# Fitting a helical minibinder to ribosomal protein L29

The site on 50S ribosomal protein L29 poses a problem of mixed chemistry. Its helices display a long stretch of leucine, isoleucine and valine, interspersed with tyrosines and charged residues. A binder must cover the greasy surface while leaving polar groups either a partner or access to water.

Target sequence: MHQQIKTFEEELKTIVDVCDGKIKEYKALLEEYQMIKGSALSLLNLNHNTKKRVVSLIDALKQIKYALYSLTEKERKYEDEN

The starting binder, 73 residues long, meets it with two helices: SPEEEGLSPKERFAFQRRKILESLLGNLEQMEAQLEEAVAAYEKNGMKESAERHKAVLRIVRRDIKKVKKALA

Computed backbone of the complex, before any changes:
Amino acid sequence: MHQQIKTFEEELKTIVDVCDGKIKEYKALLEEYQMIKGSALSLLNLNHNTKKRVVSLIDALKQIKYALYSLTEKERKYEDEN
Amino acid sequence: SPEEEGLSPKERFAFQRRKILESLLGNLEQMEAQLEEAVAAYEKNGMKESAERHKAVLRIVRRDIKKVKKALA
């Protein structure tokens, strides 16, 4: 029982670490896109569309992390009560 | 939820975890597509340094996509 809970927590940490790494990387890309100053149409389209998409993807990753933590707490509580 | 009817509590936790992993996979795949678009735009405009930085992130995103797909298999 305790070993199985520890295994789930280790898997959760790995997935949360992926989310945290991606949030950091996506934020760095967002900063770069905000600094684009080219006038070429392809760069202007990239700047405009990419900023909104990346912000949405960052927000989604935060929600995924919250969902994982919430699920893990529910699972831990269930195991403690049974 | 109707999809969870008949599942034990442990099966419900596994089902919900799978759904969250599927959401993460979707996020990574959307970012993969965005990075591919950015690389193409940078290369078209001769911006080699920016293109290479995005290719480096793209490799990491693709690695994590494989990791999540393996976890879902």

All structures and changes in binding here come from computation, not measurement. Each mutant is built on and compared with the baseline, the best design so far. Mutations always refer to the binder.

## 1. F13->Y, N27->F, D64->E

In helix 1, F13 lies against target L71, K74, E75 and Y78, while N27 hydrogen-bonds to the backbone of target L57. In helix 2, D64 forms a salt bridge with target K22. Predicted affinity falls far below the baseline. The mutant cannot be placed reliably on the target, so contacts cannot say which mutation is responsible.

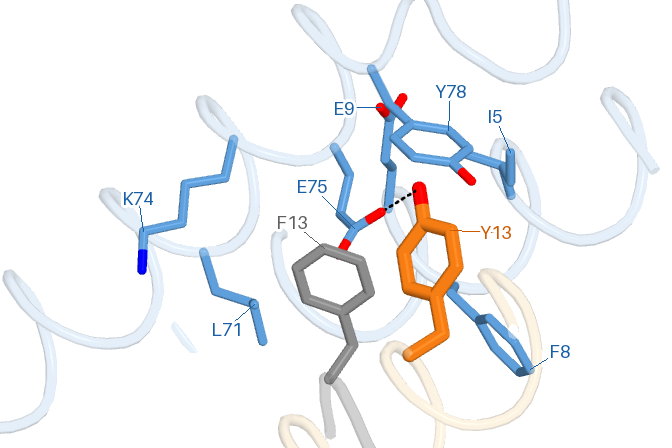
F13->Y near target L71, K74, E75 and Y78, with the old side chain gray, the new one orange and target residues blue. The close-ups each come from a single predicted structure, whose polar contacts are dashed; some don't hold up in repeat predictions, and the text doesn't count them.

## 2. F13->L, A38->M, A71->K

F13 covers the patch around target L71, A38 in helix 1 only grazes target Y33 and L46, and A71 in helix 2 has no lasting partner. The combination is predicted to be affinity-enhancing and becomes the baseline.

L13 keeps the phenylalanine's contacts, M38 reaches target Y33, L46 and T50, and K71 pairs with target E11. Methionine plausibly fills space that alanine leaves empty, although this mutant cannot apportion the credit.

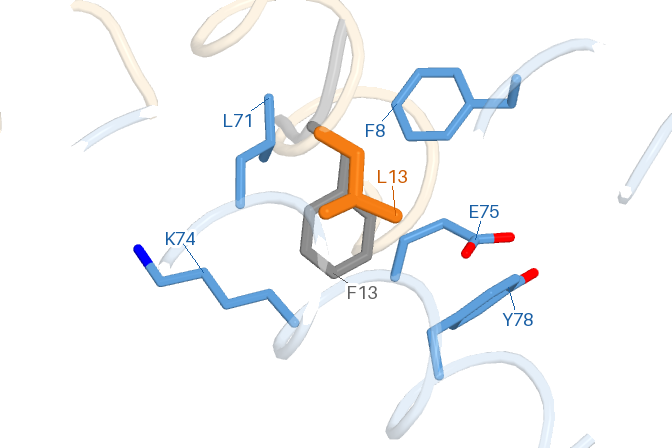
F13->L beside target L71, K74, E75 and Y78.

## 3. I20->Y

I20, in helix 1, nestles against target A67, L68 and L71. In the model, the mutation seems to hurt binding badly. Y20 loses target L71, and binder L13 and Q16 both let go of target K74. A bulky ring with a polar tip probably fits this aliphatic patch poorly and disturbs its neighbours.

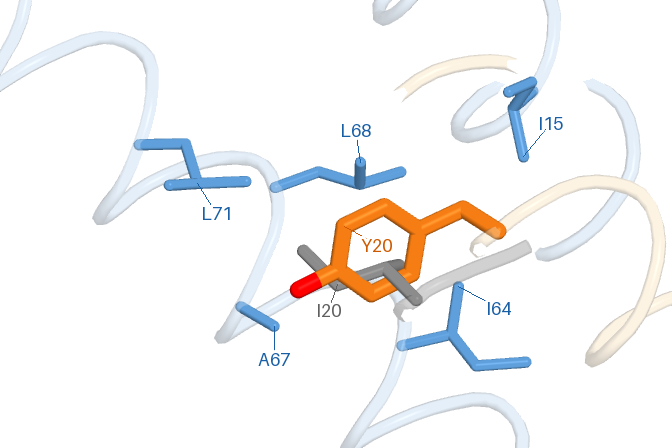
I20->Y among target A67, L68 and L71.

## 4. I60->S

I60, in helix 2, merely brushes target K22 and E25. Computed affinity rises, and the serine is carried forward. S60 hydrogen-bonds to both charged residues, suggesting that a small hydroxyl suits them better than a branched hydrocarbon does.

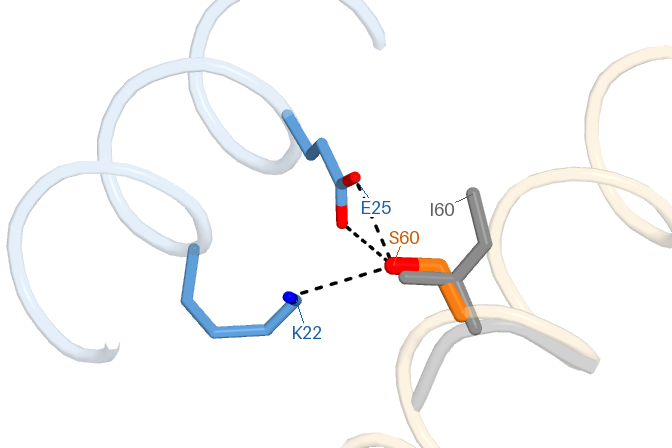
I60->S beside target K22 and E25.

## 5. Q16->D

Q16, in helix 1, touches target L71 and hydrogen-bonds to target K74. The mutation is predicted to be affinity-preserving, and the baseline keeps glutamine. D16 retains both partners, now forming a salt bridge with the lysine. The cost of stripping water from the charges may cancel their attraction.

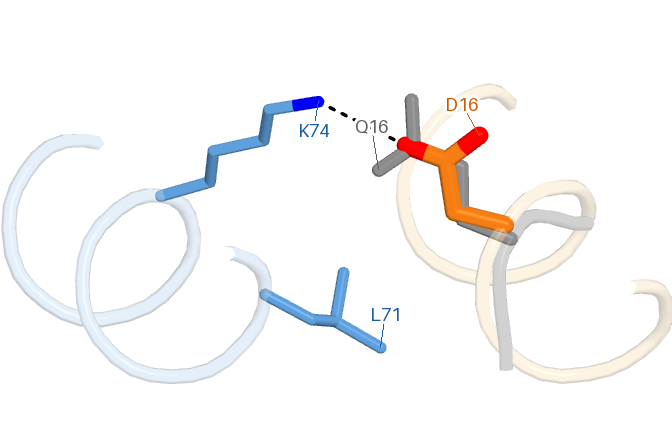
Q16->D with target L71 and K74.

## 6. Q30->V

Q30, in helix 1, rests on target L57. Valine seems to hurt modelled binding and is dropped. V30 touches target R53 as well as L57, but the salt bridge from binder E37 to that arginine disappears. The added packing may not repay the lost charge pair.

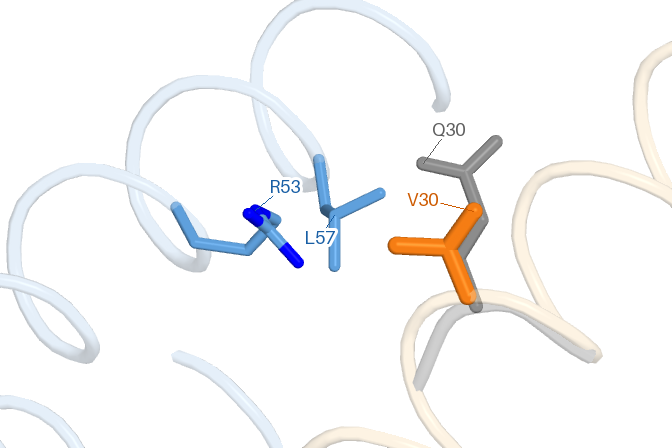
Q30->V near target R53 and L57.

## 7. S23->F, N27->L, D64->E

S23, in helix 1, touches target I64. N27 hydrogen-bonds to target Y26 and the L57 backbone, and D64 pairs with target K22. Predicted affinity drops sharply relative to the baseline.

F23 still meets target I64, and L27 finds hydrophobic partners in target A60, L61 and I64, but its side chain cannot hydrogen-bond. The longer E64 loses the salt bridge. These polar losses are likely contributors, though their effects cannot be separated.

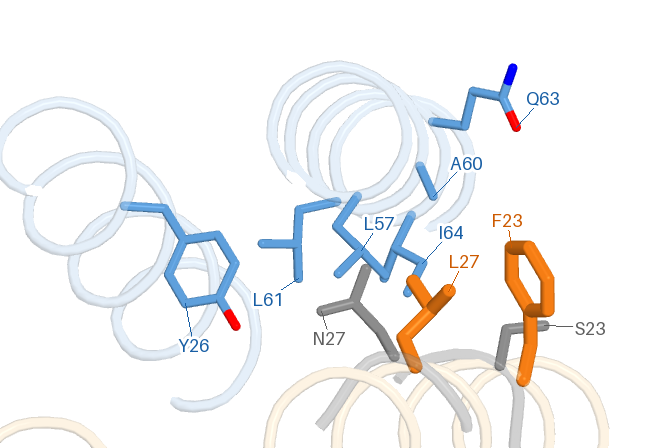
N27->L and S23->F facing target Y26, L57, A60, L61 and I64.

## 8. I20->W

I20 occupies the patch formed by target A67, L68 and L71. Tryptophan is computed to be affinity-lowering, so isoleucine stays. W20 trades target L71 for I64, and the binder loses polar links to target K74 and R53. As with tyrosine, the ring seems too large: hydrophobicity is no substitute for shape.

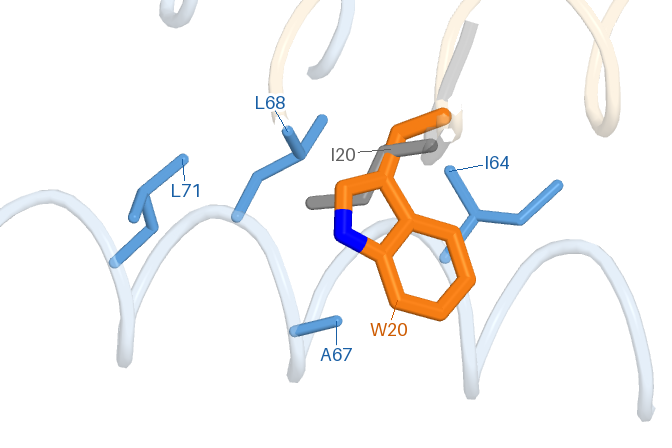
I20->W among target I64, A67, L68 and L71.

## 9. M38->S

M38 spans target Y33, L46 and T50. Serine seems to do great harm to predicted binding. S38 scarcely reaches the target, and binder N27 loses its hydrogen bond to target Y26. This single mutation supports the idea that a long nonpolar side chain usefully fills this space.

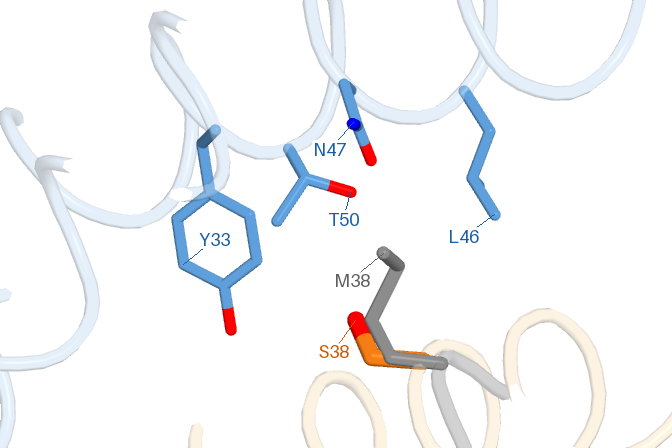
M38->S near target Y33, L46 and T50.

## 10. V61->E

V61, in helix 2, leans on target K22. Predicted affinity roughly matches the baseline, which keeps valine. E61 gains a salt bridge with target K22 and a hydrogen bond to target Y26, but sits near the negative target E25, while binder N27 loses its own bond to that tyrosine. Gains and costs appear to balance.

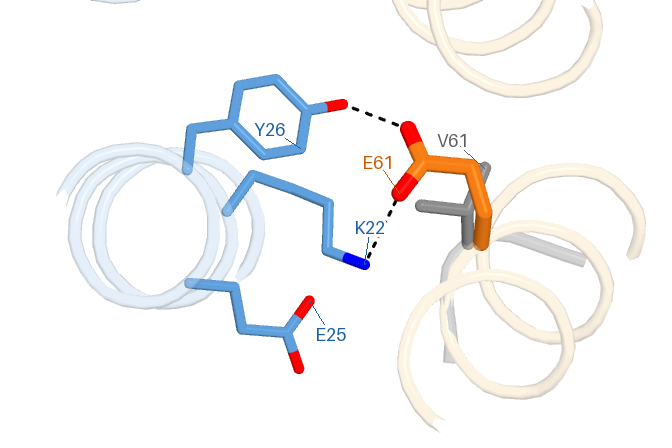
V61->E beside target K22, E25 and Y26.

## 11. L24->K

L24, midway along helix 1, contacts target C19. The mutation is predicted to be strongly affinity-lowering and is discarded. No dependable arrangement of the complex emerges, so any explanation is tentative, but burying a charge on a nonpolar surface is usually costly.

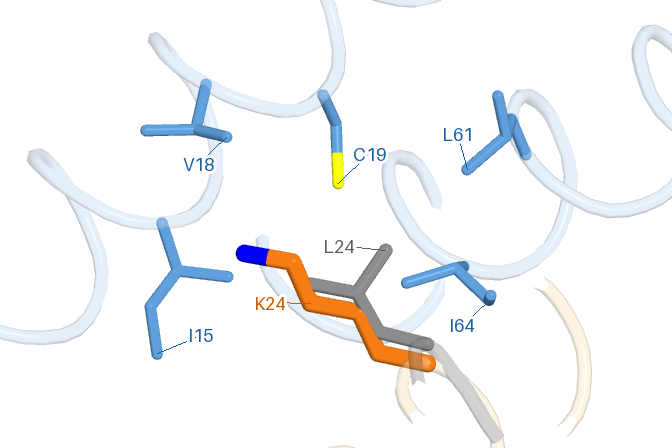
L24->K near target I15, V18, C19, L61 and I64.

## 12. L35->I, E37->D, V61->T

In helix 1, L35 skims target L29, while E37 touches target L46 and pairs with target R53. V61 rests on target K22. Together the mutations seem to hurt computed binding, and none is kept.

I35 has no persistent contact, T61 hydrogen-bonds to the lysine, and D37 loses the salt bridge. Aspartate, one carbon shorter than glutamate, may fall short of the arginine, though its effect is not isolated.

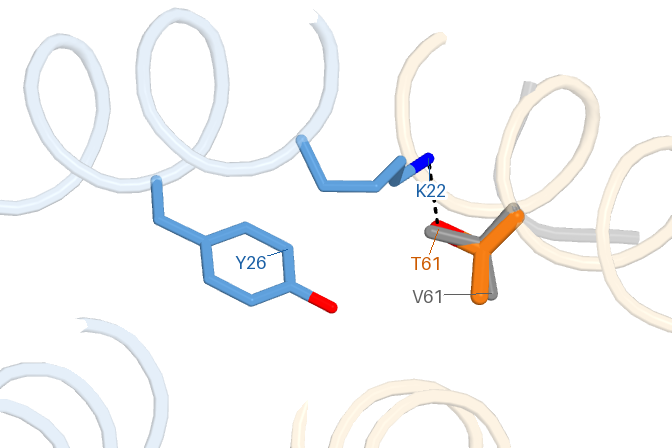
V61->T with target K22 and Y26.

## 13. Q16->N, E37->D, K71->E

Q16 hydrogen-bonds to target K74 and E37 pairs with target R53, while binder K71 now only grazes target T14 and I15. Modelled affinity decreases, leaving the baseline unchanged. N16 and D37 both lose those polar links, and E71 finds no regular partner. Shortening may again matter, but the charge reversal could also contribute.

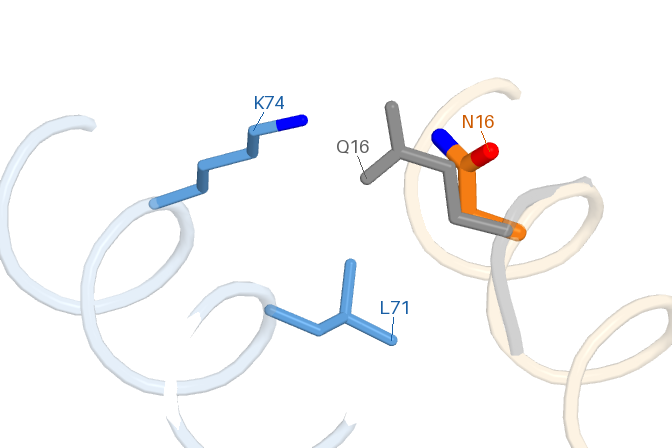
Q16->N beside target L71 and K74.

## 14. S60->L

S60 hydrogen-bonds to target K22 and E25. Leucine is predicted to preserve affinity, and serine remains in the baseline. L60 gives up both bonds and lies against target E25. Serine's earlier advantage may therefore owe as much to removing an awkward isoleucine as to adding hydrogen bonds.

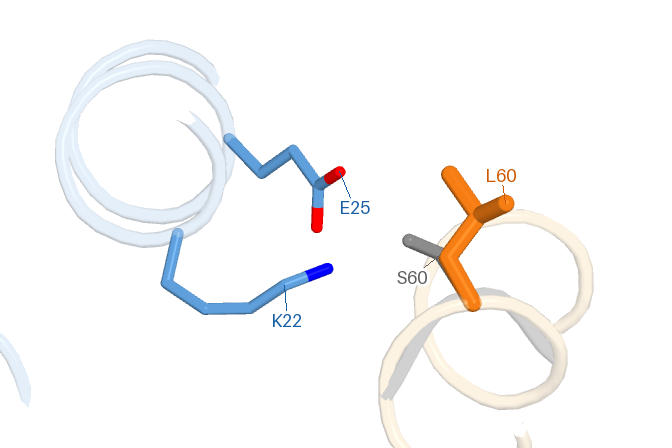
S60->L near target K22 and E25.

## 15. N45->A

N45, at the end of helix 1, touches target L43. Alanine seems to help predicted binding and joins the baseline. A45 contacts target L43 and L44, and binder Y42 also reaches the latter, although some contacts in the middle of the helix lapse. A small, nonpolar, helix-favoring residue probably settles against these leucines more easily than an amide.

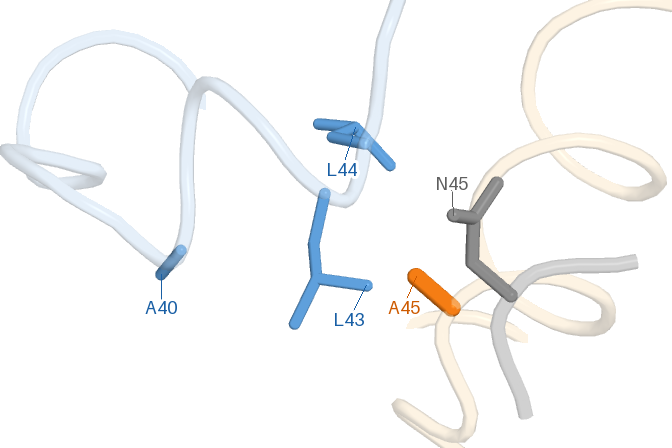
N45->A beside target A40, L43 and L44.

## 16. P9->M

P9, early in helix 1, sits against target Y78. Computed affinity is about level with the baseline, so proline stays. M9 touches the same tyrosine and nothing else changes, suggesting that extra length buys little at this edge.

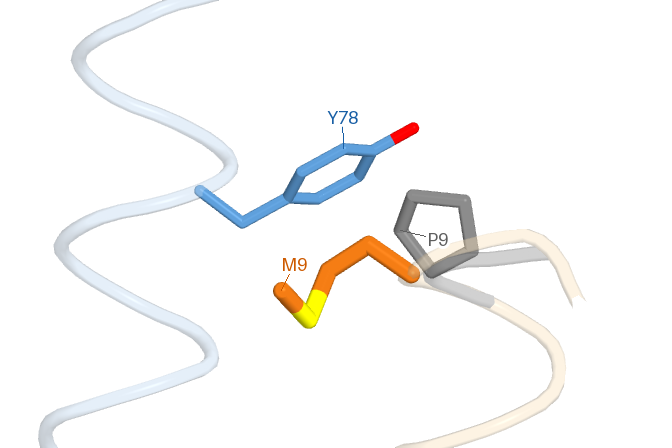
P9->M next to target Y78.

## 17. Q30->K, M31->A, A41->D

Along helix 1, Q30 touches target L57, M31 covers target Y26 and L57, and A41 meets target L46. The set is predicted to lower affinity greatly and is not retained.

K30 disengages, A31 loses the tyrosine, and D41 puts a charge against leucine. Binder N27 also loses its hydrogen bonds. Any of these could contribute.

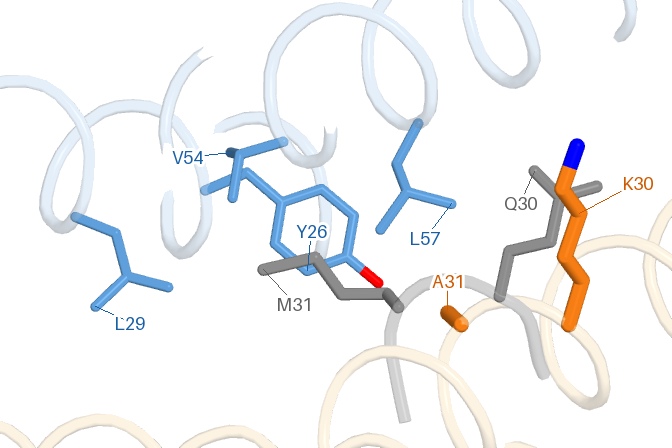
M31->A and Q30->K facing target Y26, L29, V54 and L57.

## 18. V57->F

V57, in helix 2, lies against target E25 and L29. Phenylalanine seems to weaken modelled binding, so valine stays. F57 adds target A28, but binder A41, Y42 and A45 lose contacts with target L46, L44 and L43, respectively. The ring may tilt the binder away from those leucines.

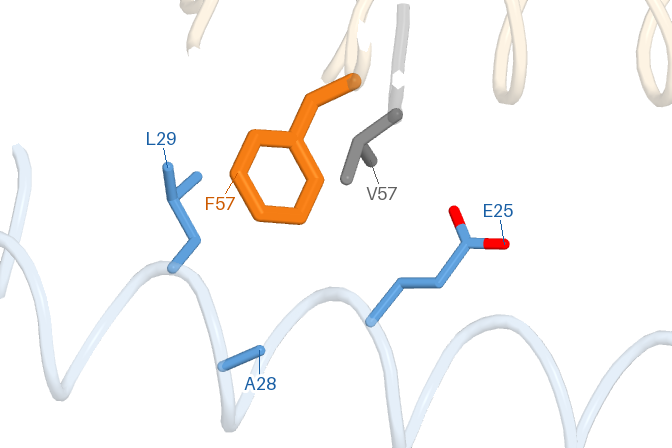
V57->F near target E25, A28 and L29.

## What this target wants from a binder

The best design overall is mutant 15, which carries F13->L, A38->M, N45->A, I60->S and A71->K and is predicted to bind far better than the start.

Its sequence: SPEEEGLSPKERLAFQRRKILESLLGNLEQMEAQLEEMVAAYEKAGMKESAERHKAVLRSVRRDIKKVKKKLA

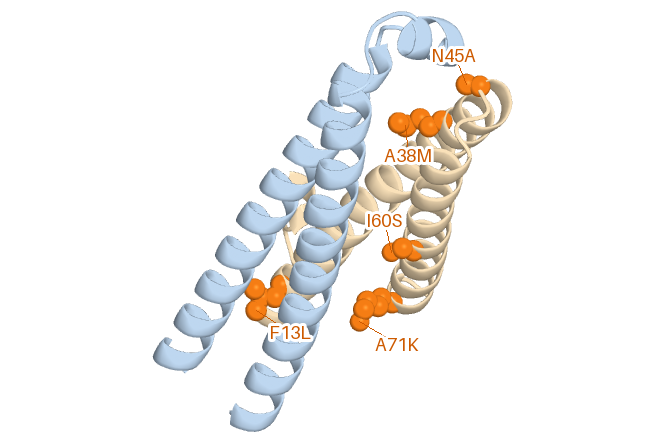
The final complex, with the target pale blue, the binder pale orange and side chains that differ from the start as orange spheres.

The predictions favor a nonpolar face on binder helix 1, with each side chain sized to its space: isoleucine at 20, leucine at 24, a long methionine at 38 and a small alanine at 45. Binder L13 and M31 extend this face, and helix 2 adds a compact valine at 57.

They also favor keeping polar partners of suitable reach: binder N27 for target Y26 and the L57 backbone, binder E37 for target R53, and binder D64 for target K22. That evidence is less direct, because these positions change only in combinations. Binder position 30 prefers glutamine to valine, while 9, 16, 60 and 61 each tolerate an alternative.

The changes to avoid in the binder are aromatic rings at 20 or 57, lysine at 24 and a small polar residue at 38. A new contact is worth judging against the whole interface, since a local gain often comes with a loss several helical turns away.